The target is the Gnk2-homologous domain of cysteine-rich repeat secretory protein 38 from Arabidopsis thaliana.

Target sequence: FENRFYLYNVKNVSDPSTFNSQTKALLTELTKKATTRDNQKLFATGEKNIGKNKLYGLVQCTRDLKSITCKACLNGIIGELPNCCDGKEGGRVVGGSCNFRYEIYPF

Starting minibinder sequence: QYYLDRPFSEKQIDEMADDLLDFPKGGIPAVVEFVSKKGKEVTLTQTYERPITKEDMKEFLRQANKLLEQ

Computed backbone of the complex, before any changes:
């Protein structure tokens, strides 16, 4: 475990179970996208429809990381979603070398 | 890259505040939390019922420094 910041909106979604699983799925997909051999920025964004709402995500590593280290860092902080951001409409986890963000609005 | 296991200088606090503020632009009220697990787990949590200013974030980071100095 590394020291980190958690930032989240206090507002809860109406269906936390579905929202949490879809948020994890999006951020996991973006982690794969950010760490492909064709992605030199270690960065990815994306969106996903959830019912009438739209989920927007971002994952990012500092440029000094190798792709495998970036993937490990992002997967580690994505694992924090149940602890930091359970059912919240937006959240961000910031470690020393990687971060993710999700919101229900474009950012 | 941030080195989150040691105290921050005022220059680092200024830079970190700008980066962390990028998040609250659309999500208020918001909670900001810093977790340190060097030895024992220590958590600093602050809830903001209004948009977080840069001064708010810098003060949060100064409080996080006090935890790192212990």
């Amino acid at each position: 475990f590394e020291n980190r910041f958690y930032l989240y909106n206090v507002k809860n979604v109406s269906d936390p179970s579905t929202f949490n699983s879809q948020t994890k799925a999006l951020l996991t997909e973006l982690t794969k996208k950010a760490t492909t051999r064709d992605n030199q920025k270690l960065f990815a964004t994306g969106e996903k429809n959830i019912g009438k709402n739209k989920l927007y995500g971002l994952v990012q590593c500092t440029r000094d990381l190798k792709s495998i280290t970036c993937k490990a860092c992002l997967n580690g902080i994505i694992g924090e979603l149940p602890n930091c951001c359970d059912g919240k409409e937006g959240g961000r986890v910031v470690g020393g070398s990687c971060n993710f963000r999700y919101e229900i609005y474009p950012f | 890259q941030y080195y989150l296991d040691r105290p921050f200088s005022e220059k680092q606090i200024d830079e970190m505040a700008d980066d962390l503020l990028d998040f609250p632009k659309g999500g208020i009220p918001a909670v900001v939390e810093f977790v340190s697990k060097k030895g024992k787990e220590v958590t600093l949590t602050q809830t903001y019922e209004r948009p977080i200013t840069k001064e708010d974030m810098k003060e949060f980071l100064r409080q996080a420094n006090k935890l790192l100095e212990q």

All structures here are computed models, and the binding outcomes are predicted from them, not measured.

The first trial changes binder Asp22 to Asn and Leu61 to Lys. Asp22, in the first helix, forms a salt bridge with target Arg101, while Leu61, in the second, rests against target Phe5. Computed binding goes down sharply. The binder shifts, and neither new residue holds a steady contact. Losing a charge pair and placing a charge beside an aromatic ring could both contribute.

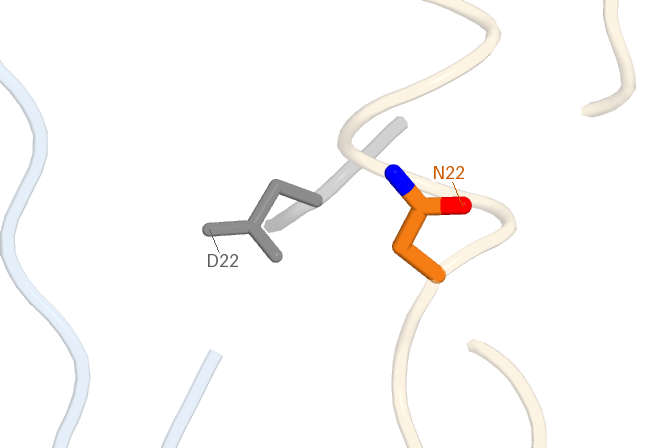
Asp22 to Asn, with the old binder laid onto the new pose, the old side chain gray and the new one orange; target residues, blue in close-ups, are too distant to appear. Here and below, any dashes link polar atoms that lie close in one sampled model; some don't hold up in repeat predictions, and the text doesn't count them.

Binder Val35 to Leu alters a strand residue that touches target Phe1 and Tyr6 and pairs its backbone with target Arg4. The variant scores far below the baseline, still the starting design. It cannot be placed reliably on the target, so contacts offer no explanation, though β-branched valine generally suits a strand better than leucine.

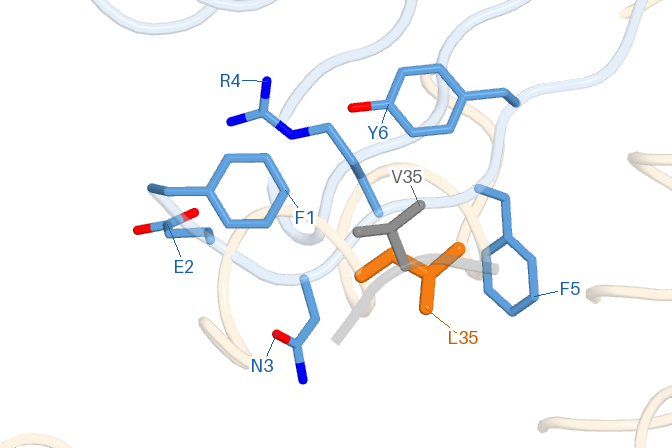
Val35 to Leu, laid onto the earlier pose, near target Phe1, Arg4 and Tyr6.

Binder Pro29 to Arg replaces a loop residue that lies against target Val10 and shares a backbone hydrogen bond with it. The substitution is predicted to be harmful. Arg29 pairs with target Tyr8 instead, and binder Val31 moves from target Tyr8 to Tyr6. This two-residue slip suggests that proline's rigidity helps set the strand register.

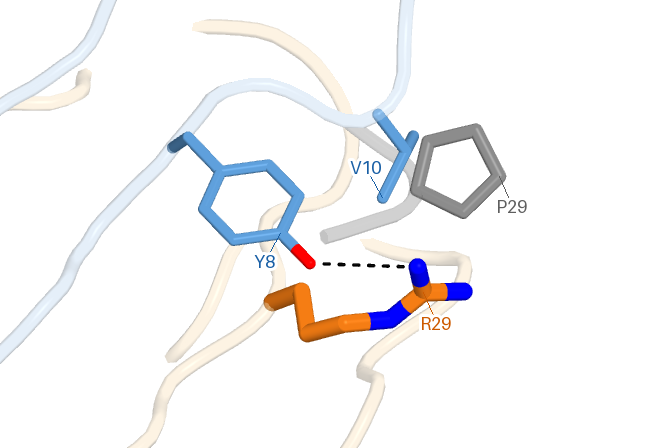
Pro29 to Arg, with the old binder laid onto the new pose, beside target Tyr8 and Val10.

The next trial combines Phe23 to Tyr and Lys25 to Leu in the binder's first helix. Phe23 only grazes target Leu7, Arg101, Glu103 and Tyr105, and Lys25 has no stable partner. The pair is predicted to be neutral and is not kept. Tyr23 gains a backbone hydrogen bond to target Arg101, but binder Asp19 loses its salt bridge to target Arg92, so gains and losses may cancel.

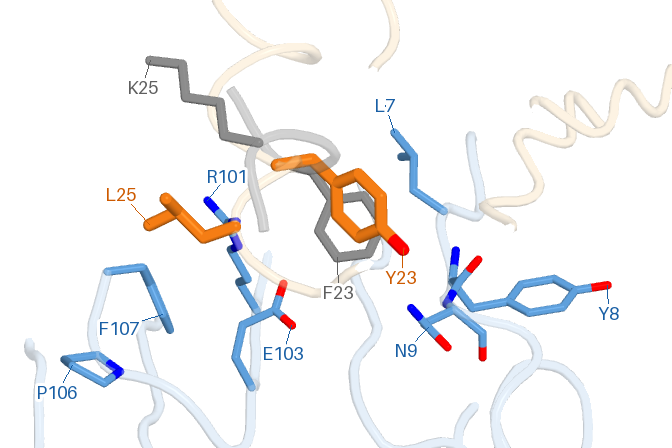
Phe23 to Tyr and Lys25 to Leu, near target Leu7, Arg101 and Glu103.

Binder Phe34 to Ile and Phe60 to Met change two residues that meet target Phe5, with Phe34 also reaching target Asn3 and Arg4. The variant is predicted to bind much more weakly. No dependable complex emerges. The two rings may form a seat for Phe5, but this trial cannot separate their roles.

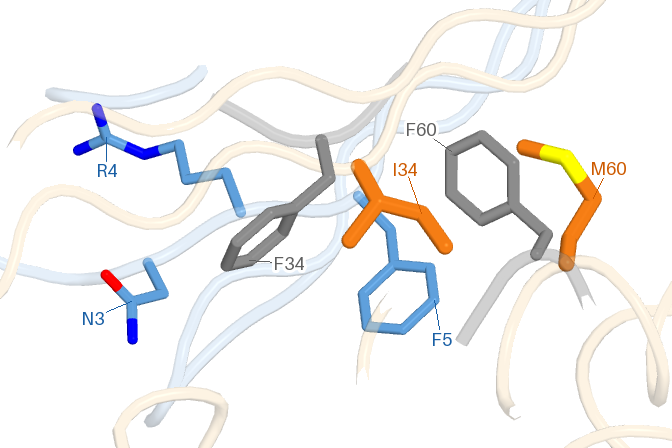
Phe34 to Ile and Phe60 to Met, with target Asn3, Arg4 and Phe5.

At the binder's N-terminus, Gln1 to Tyr replaces a residue hydrogen-bonded to target Ser97. Computed binding goes down. Tyr1 leans on target Thr62 instead, a contact that apparently does not repay the lost polar bond.

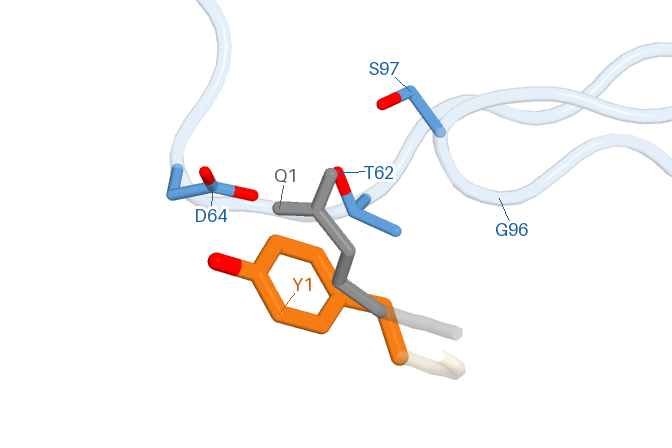
Gln1 to Tyr, with target Thr62, Asp64, Gly96 and Ser97.

Binder Leu4 to Glu comes with Val32 to Ala. Leu4, in the N-terminal loop, sits among target Asn3, Phe5, Gly95 and Gly96, while Val32, in the strand, touches target Leu7. The combination is predicted to be deleterious. Both new residues merely brush the target, probably because glutamate suits this uncharged patch poorly and alanine is too short.

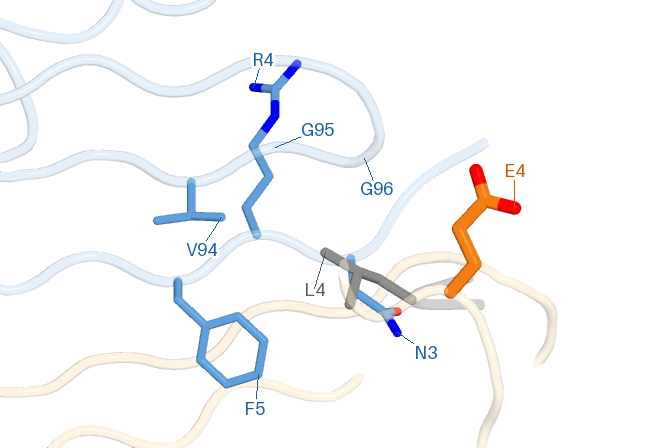
Leu4 to Glu, near target Asn3, Phe5, Gly95 and Gly96.

Binder Tyr3 to Phe is tried with Glu33 to Lys. Tyr3, in the loop, makes no lasting target contact, whereas Glu33, in the strand, lies against target Tyr6 and pairs with its backbone. The variant scores above the starting design and becomes the baseline. Contacts at both positions are unchanged and do not explain the gain. Elsewhere, binder Val32 and Met57 meet target Phe5 as binder Leu4 and Met16 leave it.

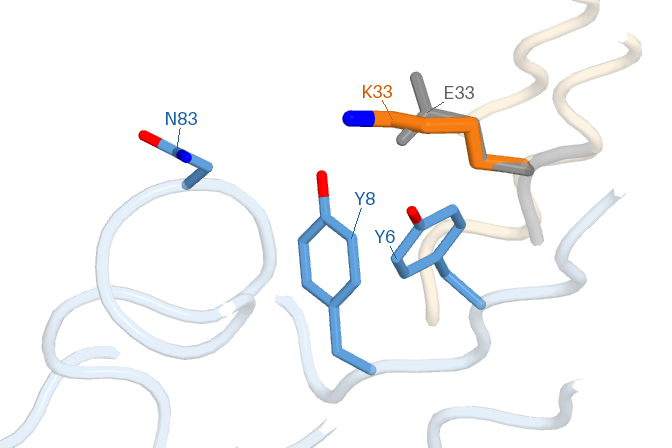
Glu33 to Lys, with target Tyr6, Tyr8 and Asn83.

On this baseline, binder Leu4 to Gly changes a residue now touching target Asn3, Arg4 and Gly95. The design is predicted to bind more weakly. Gly4 keeps the backbone hydrogen bond to Asn3 but none of the packing, suggesting that leucine fills space there or steadies the loop.

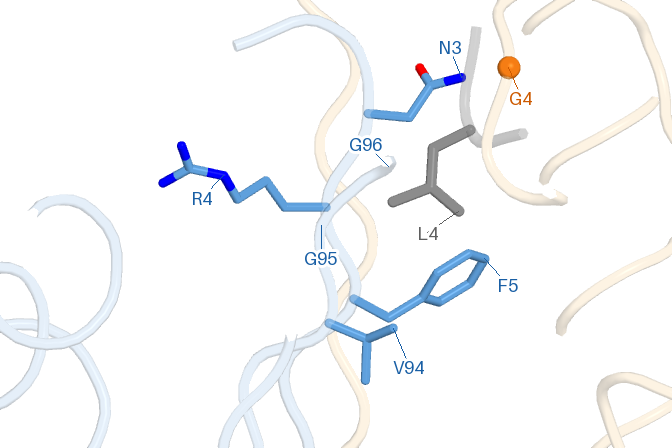
Leu4 to Gly, near target Asn3, Arg4 and Gly95.

Gln1 to Gly and Leu68 to Gly alter both ends of the binder. Gln1 now rests on target Thr62, and Leu68, in the second helix, just reaches target Asn3. Computed binding goes down steeply. The binder's placement becomes uncertain. Glycine may loosen the helix or remove a useful N-terminal contact, and the two effects cannot be told apart.

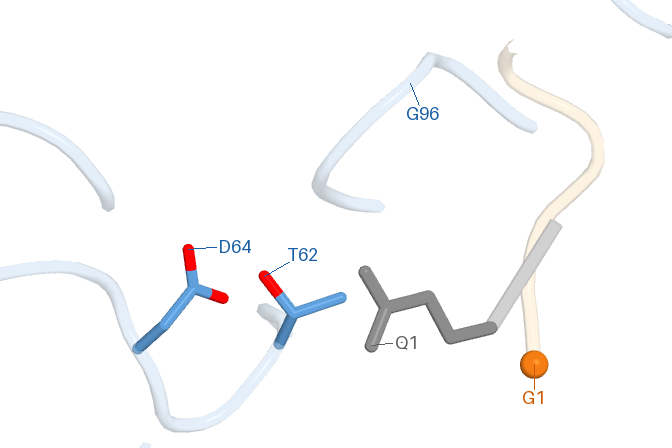
Gln1 to Gly, with target Thr62, Asp64 and Gly96.

Binder Phe34 to Ile is then tested alone, with the baseline ring contacting target Asn3 and Phe5. It is predicted to be harmful. Ile34 retains Phe5 but loses Asn3. Since isoleucine is well suited to strands, the likelier cost is the loss of the ring's broad surface.

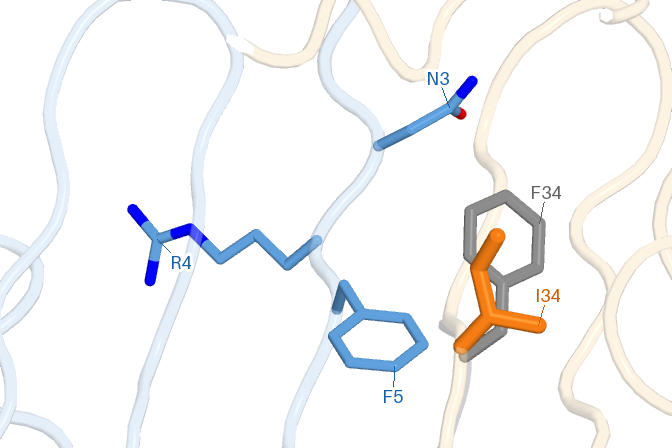
Phe34 to Ile, with target Asn3, Arg4 and Phe5.

Binder Lys33 to Tyr revisits the strand position that pairs with and lies against target Tyr6. It scores far below the baseline. Tyr33 keeps both interactions and adds target Tyr8, so its own contacts do not account for the drop. Binder Leu20 and Val32 come away from target Phe5, which may mean that the bulky ring disturbs the wider fit.

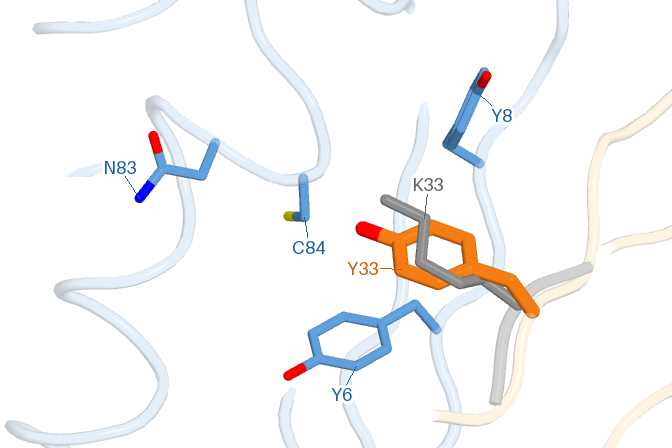
Lys33 to Tyr, with target Tyr6, Tyr8, Asn83 and Cys84.

Binder Leu4 to Met is paired with Phe60 to Trp. Leu4 contacts target Asn3, Arg4 and Gly95, and Phe60 meets target Phe5 from the second helix. Together they are predicted to be strongly deleterious. Both new side chains touch Phe5, while binder Val32 and Met57 lose it. Crowding around that ring is plausible, though neither substitution is isolated.

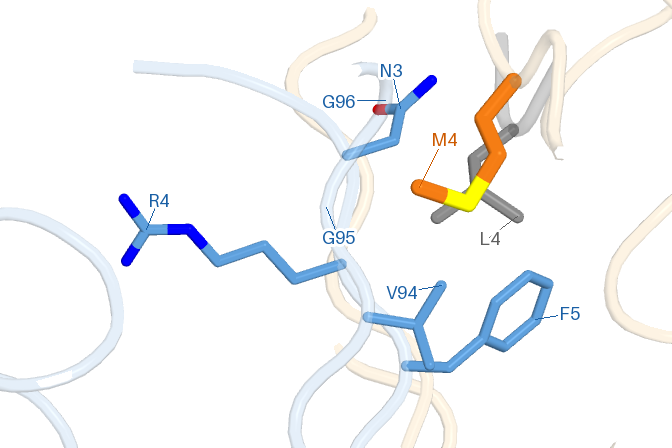
Leu4 to Met, near target Asn3, Phe5 and Gly95.

Binder Ile28 to Leu changes a residue that touches target Asn9 from the loop before the strand. Computed binding goes up, and the substitution joins the baseline. Leu28 lies against target Tyr105 instead, and binder Leu4 regains target Phe5 and Gly96. Branching farther from the backbone may let this nonpolar side chain reach an aromatic partner that suits it better than an amide.

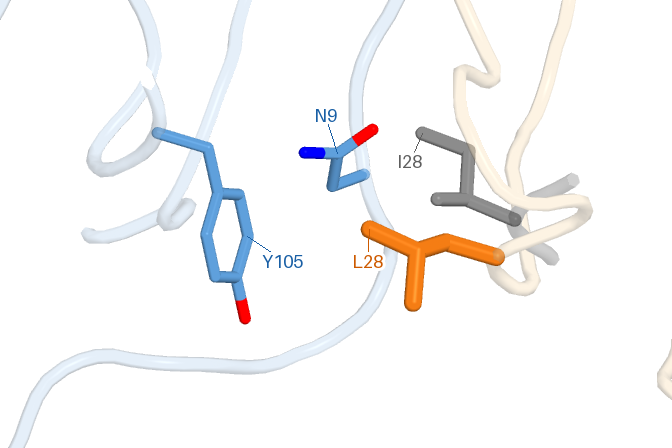
Ile28 to Leu, with target Asn9 and Tyr105.

Binder Tyr2 to Phe accompanies Leu4 to Gly. In the baseline, Tyr2 touches target Phe5 and Val94, and Leu4 spans target Asn3, Phe5, Gly95 and Gly96. The variant is predicted to bind far more weakly. Phe2 contacts Val94 and bonds to the Gly96 backbone, but Gly4 only skims Asn3. Binder Phe3 takes up some of leucine's partners, seemingly without making up for it, although Phe2 may share in the loss.

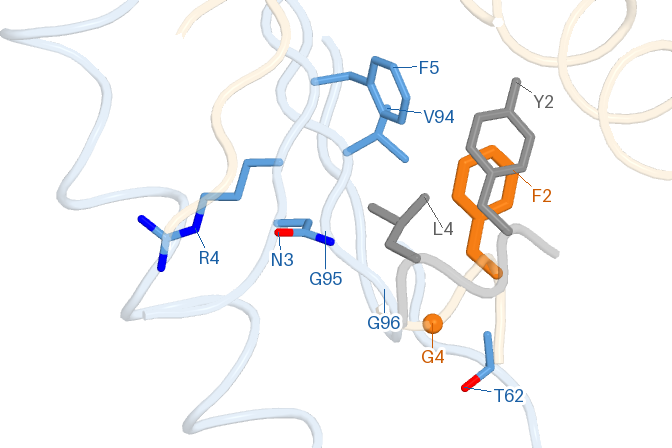
Tyr2 to Phe and Leu4 to Gly, near target Asn3, Phe5, Val94 and Gly96.

Binder Pro24 to Phe is combined with Ser36 to Thr. Pro24, in the first helix, has no consistent target contact, and Ser36, in the strand, grazes target Glu2 and Asn3. The pair is predicted to be beneficial and is kept. Phe24 settles against target Leu7, Thr36 remains peripheral, and binder Gln1, Tyr2 and Asp5 gain hydrogen bonds to the target. Added nonpolar cover for Leu7 is a plausible reason, but neither substitution is tested alone.

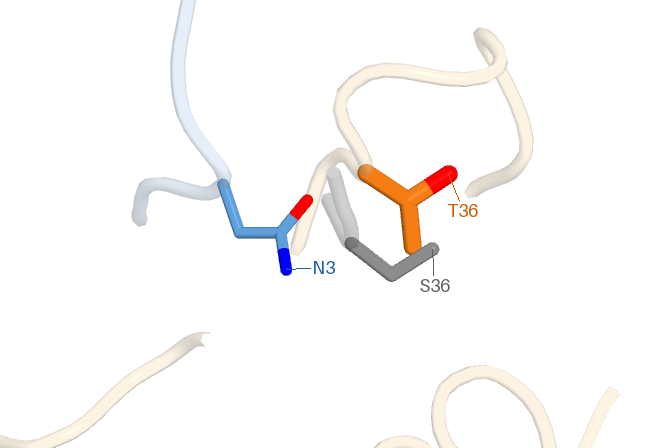
Ser36 to Thr, with target Asn3.

This design is the best overall, carrying Tyr3 to Phe, Pro24 to Phe, Ile28 to Leu, Glu33 to Lys and Ser36 to Thr. It scores far above the start, and its interface is modelled with confidence.

Final sequence: QYFLDRPFSEKQIDEMADDLLDFFKGGLPAVVKFVTKKGKEVTLTQTYERPITKEDMKEFLRQANKLLEQ

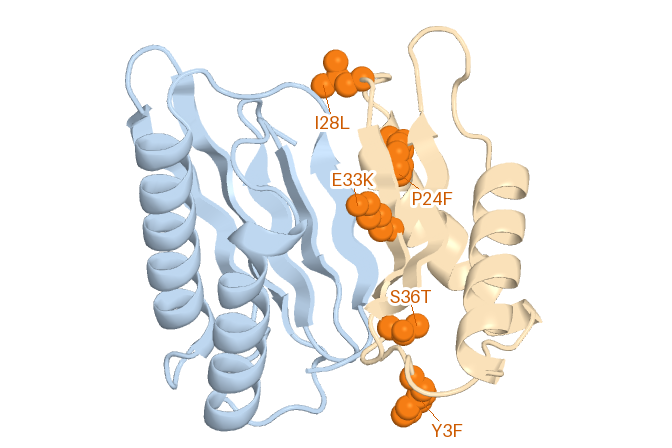
The final complex, with the target pale blue, the binder pale orange and side chains that differ from the start as orange spheres.

The predictions favor a binder whose Pro29, Val31, Lys33 and Val35 pair, backbone to backbone, with target Val10, Tyr8, Tyr6 and Arg4. They also favor closely fitted nonpolar side chains: binder Leu4, Leu20, Phe34, Phe60 and Leu61 around target Phe5, binder Phe23, Phe24 and Val32 over target Leu7, and leucine at binder position 28. The best model keeps acidic binder Asp19 and Asp22 opposite target Arg92 and Arg101, and polar binder Gln1 beside target Ser97.

In the binder, the predictions disfavor Tyr1, Gly4, Arg29, Tyr33, Ile34 and Leu35, each tested singly. Paired substitutions warn, less specifically, against neutralizing binder Asp22, putting glycine in the second helix, or adding charge or bulk around target Phe5.